Researcher: The target is an HD domain-containing protein from the PVC group: MSIRNSISDSMKAYFGTDLRRINHALKVLEYSEEILKKEKADRDIVIAAAILHDIGIPNAEKKYNSASGKYQEIEGPPVARRIMDQLEIQSKVSDHVCRIIANHHSGKNIDTPEFRIIWDADLLVNIPEEMDLSDKNSIKAFVDNVFRTKTGKNIARNSFN

The starting binder is a nanobody, numbered sequentially rather than by an antibody scheme: QVQLVESGGGVVQPGRSLRLSCAASGSIGIVNEKGWYRQAPGKQRELVASISGSDGTTNYADSVKGRFTISRDNSKNTMYLQMNSLKPEDTAVYYCYAEYYARVDAPDDDGYDYWGQGTQVTVSS

Structure prediction before any mutation:
Amino acid sequence: MSIRNSISDSMKAYFGTDLRRINHALKVLEYSEEILKKEKADRDIVIAAAILHDIGIPNAEKKYNSASGKYQEIEGPPVARRIMDQLEIQSKVSDHVCRIIANHHSGKNIDTPEFRIIWDADLLVNIPEEMDLSDKNSIKAFVDNVFRTKTGKNIARNSFN
Amino acid sequence: QVQLVESGGGVVQPGRSLRLSCAASGSIGIVNEKGWYRQAPGKQRELVASISGSDGTTNYADSVKGRFTISRDNSKNTMYLQMNSLKPEDTAVYYCYAEYYARVDAPDDDGYDYWGQGTQVTVSS
């Protein structure tokens, strides 16, 4: 509970007036918490990763003029680590959160329950932003083939049907 | 397979406008970033403009800020580059690109860049 509020406040301070990115992170957090009700995973890792997964975007844009997934995966972990160290988060939690962020677009080299939850939660937010919701067949194919948790799939089927 | 097709290039006088289009087909997936590069004769390819897939944030090269506008229409799977106040130094082949992730036919294979064939823009008096 206090980890949730502390990390959220730090994320909001980092993004500043970028309400779009703040709101995206909070939506991912809400879906992650919903998935956690039915999937066995470390709550602190999931909460921290959900809030911080896009924290690399400002540095990626500043340094490379691009928010490409590879730049986010490079720039995110150092920022996330600094925030979590300042909040005195245990290294076991912060190490795993940084691994999730380093792989959150590529989806490789990590397959933990916590990572699967973040992967699905992020997709749940992105589908209505990036896909044509009237194309039900494409949505169904995407959900069936790309989601990594049973609970994430069920949420998507109920939300976008 | 993903195909990106540019249109809207041509020959125009300085100060005029052009609108480039990039239609995407053959993909079921989430786009992480998409945009436009250009390559002038004898120069390296350079970023012109991009849109982030996750939040719609736009980025522009310094040389085009205030003159060019990138936009998208997800219902048509198309993005656009509005190029105003064109200058001779804007003469180049313009390429659209898209970085896909979380695709149906490559569900855990992110970071693939797909490129169009290019469309010529020539600004001359």

What does the site look like?

Modeller: The structures and binding effects here are all computed, not measured. Binder I28, I30, Y101, A102 and V104 cover a largely hydrophobic patch around target W119, L123, I127, M131 and F142. Binder N32, E33 and E99 hydrogen-bond to the target's S66–G69 loop, while CDR2 faces target D18, R20, R21 and E61.

Researcher: My claim is that Y101Q/D110N is a better predicted binder than the start. Agree or disagree?

Modeller: Disagree; it's predicted to be about equal, so the start remains the current lead. In CDR3, Q101 gives up the ring's packing against target W119 and L123 but hydrogen-bonds to D122 as well as N126. Binder N110 settles against target S106 and W119, perhaps compensating.

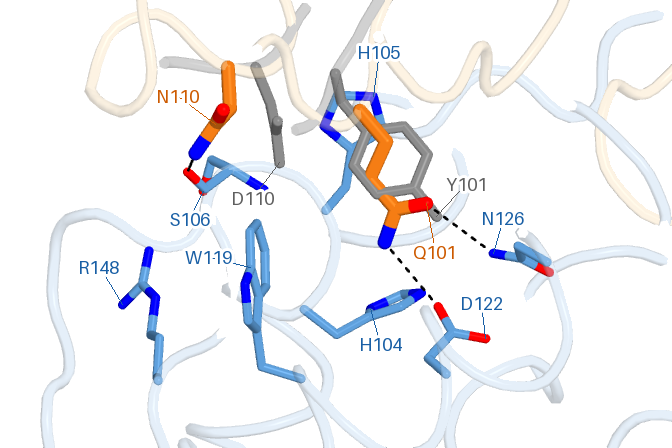
Y101Q/D110N near target S106, W119, D122 and N126, with old side chains gray, new ones orange and target residues blue. These views use one predicted model apiece and draw its polar contacts as dashes; the text goes by what most predictions agree on, which may be fewer bonds.

Researcher: So if I introduce N32Y/E33Q/A102I, does predicted binding go down?

Modeller: Yes, it drops sharply, and the nanobody can't be placed reliably. CDR1's N32 and E33 normally hydrogen-bond to target S66, A67 and H105, while CDR3's A102 meets target F142. Disrupted bonds or added bulk could be responsible.

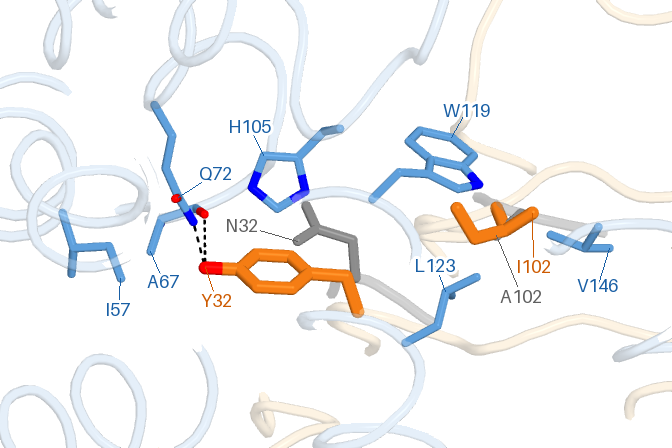
N32Y and A102I with target A67, H105, W119 and L123.

Researcher: Is modelled binding preserved, improved, or reduced following E99Y/Y101S?

Modeller: Greatly reduced, with no dependable predicted arrangement. CDR3 loses both the carboxylate that bonds to target S68 and G69 and the ring lying against W119 and L123. Removing both anchors may be too much.

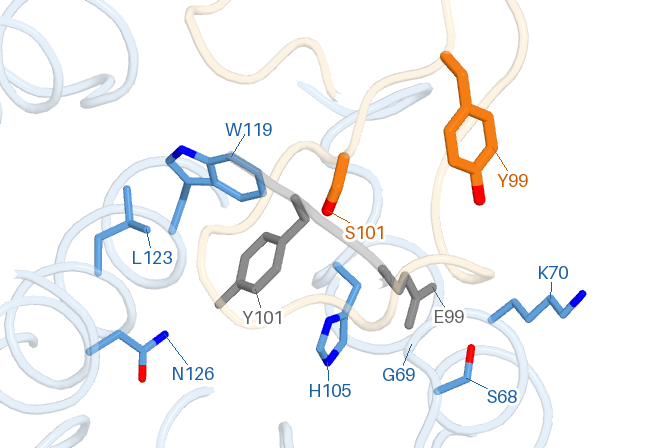
E99Y/Y101S beside target S68, G69, W119 and L123.

Researcher: What's the verdict on D55Y/E99G?

Modeller: Unfavourable, with far weaker predicted binding and an uncertain placement. Tyrosine can't reproduce the salt bridge from CDR2's D55 to target R21, and G99 has no side chain to reach target S68. Binder E99 is again a suspect, though it doesn't change alone.

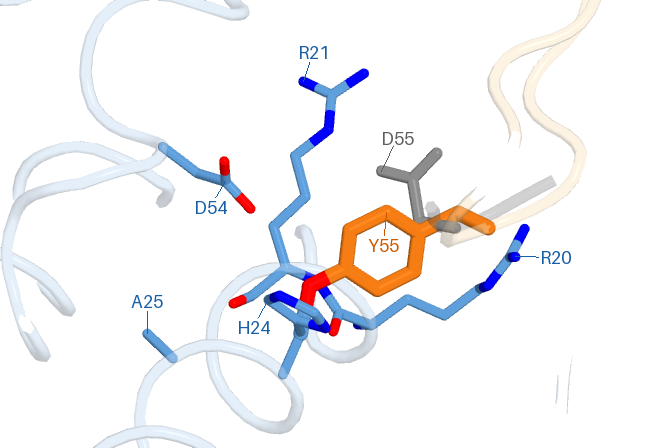
D55Y near target R20, R21 and H24.

Researcher: Would G29S/G56W be a stronger or a weaker candidate?

Modeller: Weaker, the prediction suggests. These CDR1 and CDR2 glycines only graze the target, as do their replacements: S29 near target F142, W56 near target R20, E129 and E130. The contacts don't explain the loss; the loops may need glycine's backbone freedom.

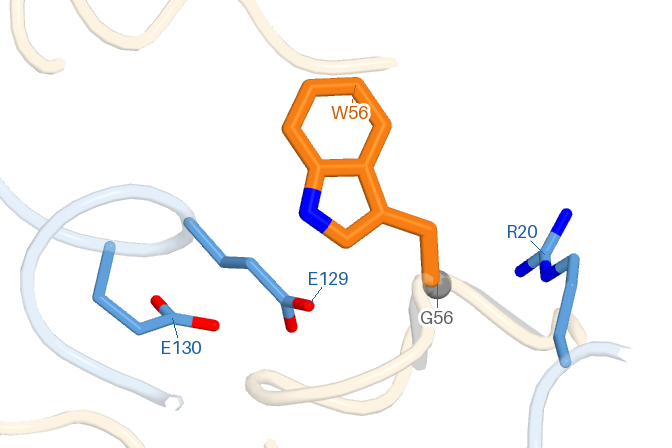
G56W with target R20, E129 and E130.

Researcher: Suppose I claim A102M improves predicted binding. Do you agree?

Modeller: I disagree; it's predicted to bind far worse, with no trustworthy fit. The small CDR3 alanine sits against target F142, and I infer there's too little room for methionine.

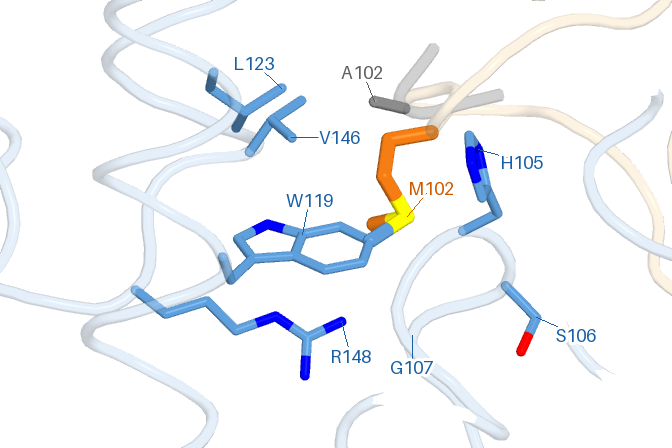
A102M among target H105, W119, L123 and V146.

Researcher: If I introduce S52T, is binding expected to fall?

Modeller: No, it's expected to hold steady. Threonine's extra methyl accompanies closer contact between CDR2 and target A67, without evident benefit. The starting design stays the current lead.

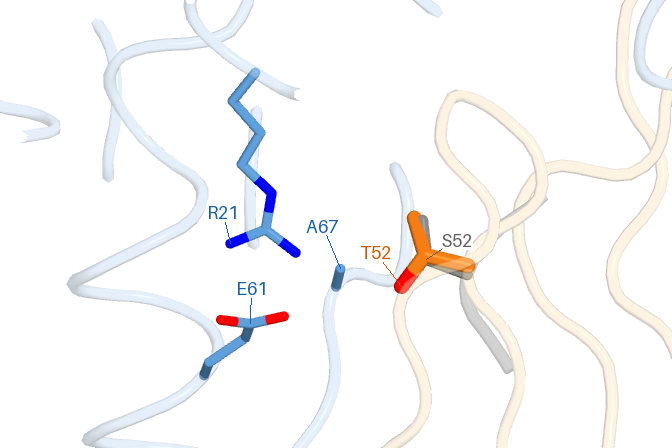
S52T near target R21, E61 and A67.

Researcher: Does I30L/T57R preserve, improve, or reduce predicted binding?

Modeller: It improves the prediction, and this variant becomes the current lead. In CDR1, L30 trades target N126 and I127 for L123, keeping E130, M131 and F142. In CDR2, R57 replaces a hydrogen bond to target R21 with a salt bridge to D18, despite R21's nearby positive charge. Target E130 gains hydrogen bonds from the binder backbone but loses its salt bridge to binder R72. Either mutation could drive the gain.

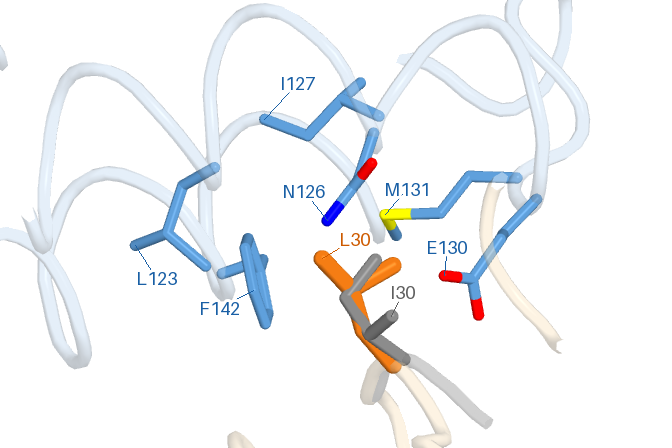
I30L among target L123, I127, M131 and F142.

Researcher: What's the verdict on L30E?

Modeller: Very unfavourable: predicted binding is much weaker, and no convincing complex emerges. The leucine nestles among target L123, M131 and F142, where burying a carboxylate is probably costly.

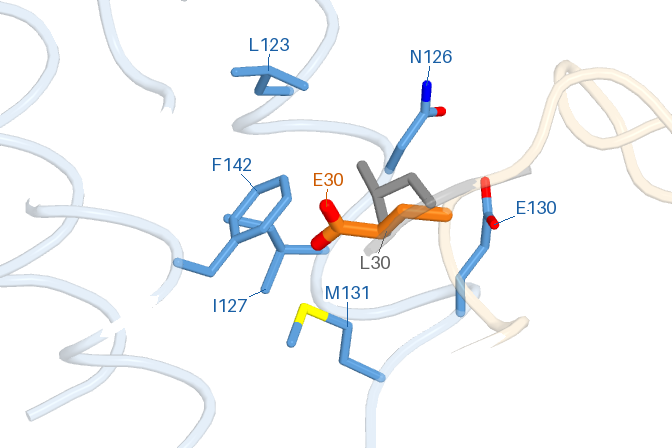
L30E laid onto the earlier design's pose, with target L123, M131 and F142.

Researcher: Would L30K/V104W make a stronger or a weaker candidate?

Modeller: Much weaker, by prediction, and its position is unresolved. Lysine would bring charge into that same hydrophobic patch, while tryptophan might crowd target F142 and N145, which CDR3's V104 touches. Their effects can't be separated.

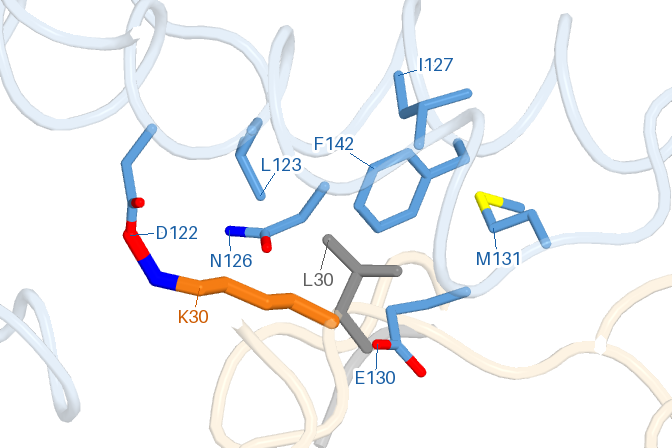
L30K with target L123, E130, M131 and F142.

Researcher: I claim R103L is a better predicted binder than the current lead. Agree or disagree?

Modeller: Agree, it's predicted to bind better, so L103 is carried forward. This CDR3 residue only skims target F142 and V146 as arginine, and V146 as leucine, and binder S54 loses its backbone bond to target E130. The contacts don't account for the gain, though removing charge beside a hydrophobic surface may help.

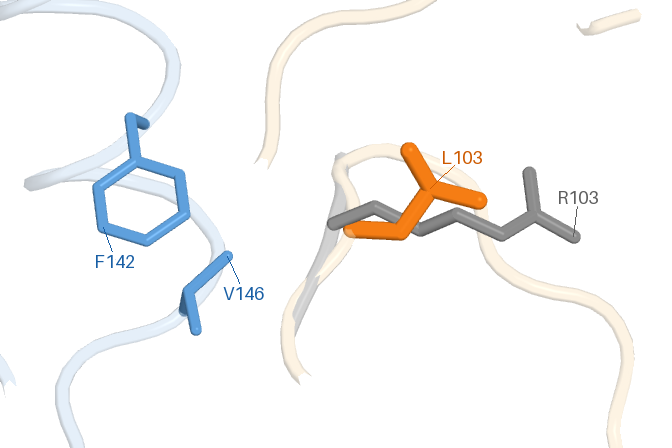
R103L beside target F142 and V146.

Researcher: So with V104F/D109S/Y112F, does modelled binding go down?

Modeller: Yes, modelled binding drops. All three sit in CDR3. F104 keeps target N145 but exchanges F142 for A141, S109 lacks the aspartate's backbone hydrogen bond to target K108, and F112 loses the tyrosine's light contact with that lysine. Any of these could contribute.

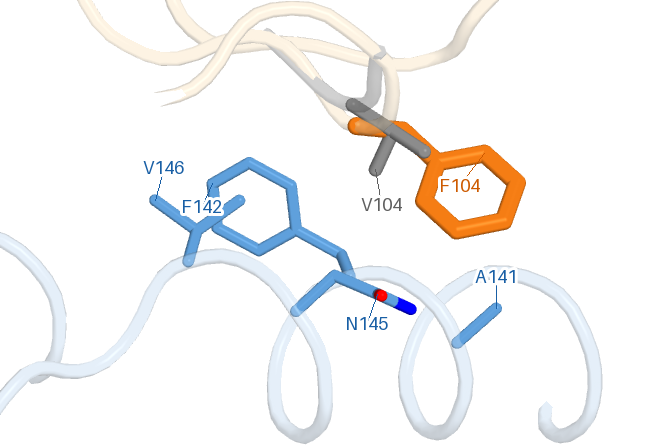
V104F near target A141, F142 and N145.

Researcher: Is computed binding preserved, improved, or reduced following I28T/S54G/Y101W?

Modeller: Improved, as computed, and all three join the current lead. In CDR1, T28 keeps target F142 and swaps S138 for M131. In CDR2, G54 makes a backbone hydrogen bond to target E130, where serine had only glancing contact. W101 loses the hydrogen bond to target N126, but its larger ring covers D122 as well as H105, W119 and L123. Binder R57 also gains a salt bridge to target E61. No single mutation can take the credit.

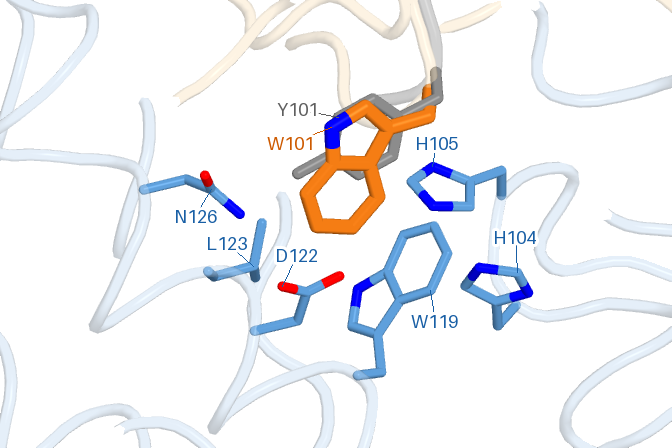
Y101W among target H105, W119, D122 and L123.

Researcher: And the verdict on G29V/E33N/D110E?

Modeller: Unfavourable, with much weaker binding predicted. The shorter N33 touches target S68 but loses glutamate's hydrogen bonds to S66 and A67. V29 meets target M131 while binder T28 loses M131 and F142, and binder L30 loses target L123, suggesting CDR1 is displaced. Binder position 110 stays marginal, near target K108.

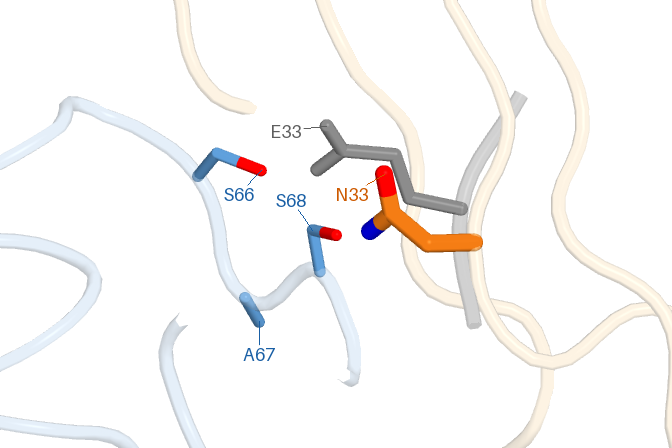
E33N beside target S66, A67 and S68.

Researcher: Would T28M be a stronger or a weaker candidate?

Modeller: Neither; it's predicted to be equivalent, so T28 stays. The longer methionine reaches target S138 while keeping M131 and F142, but that extra contact seems to add little.

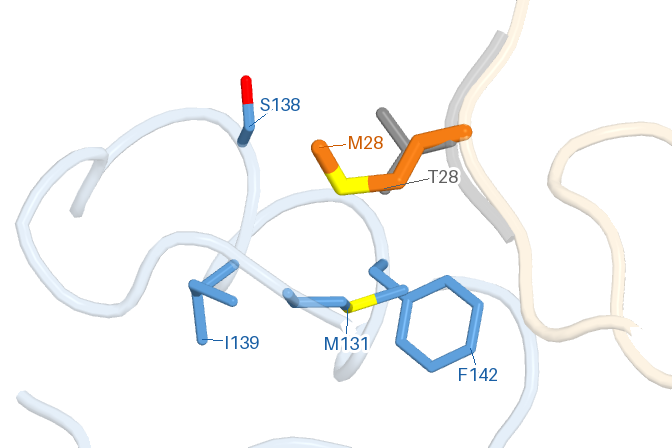
T28M near target M131, S138 and F142.

Researcher: Which design is best overall?

Modeller: The one carrying I28T/I30L/S54G/T57R/Y101W/R103L, which has a confidently modelled interface and is predicted to bind far better than the start: QVQLVESGGGVVQPGRSLRLSCAASGSTGLVNEKGWYRQAPGKQRELVASISGGDGRTNYADSVKGRFTISRDNSKNTMYLQMNSLKPEDTAVYYCYAEYWALVDAPDDDGYDYWGQGTQVTVSS

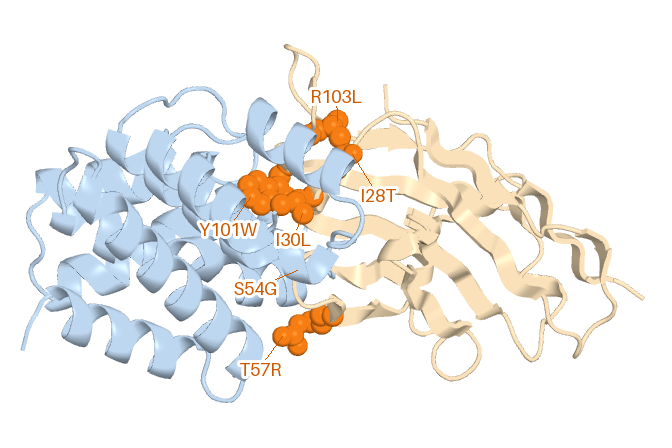
The final complex, with the target pale blue, the binder pale orange and side chains that differ from the start as orange spheres.

Researcher: What does this target want from a binder?

Modeller: The predictions favour hydrophobic side chains of suitable size over target W119, L123, M131 and F142: leucine at binder position 30, tryptophan at 101, alanine at 102 and valine at 104, with leucine preferred to arginine at 103. Position 101 has some latitude, since glutamine is tolerated alongside D110N, and 28 accepts threonine or methionine.

Around that patch, they favour polar partners: binder N32, E33 and E99 for the target's S66–G69 loop, D55 for target R21, R57 for target D18 and E61, and the G54 backbone for target E130. Most of these preferences rest on combined mutations.

The clearest things to avoid are an acidic side chain at binder position 30 and a long one at 102. More tentatively, the predictions discourage lysine at 30, large aromatics at 104, and replacing G29, G56 or the residues that hydrogen-bond to the target loop.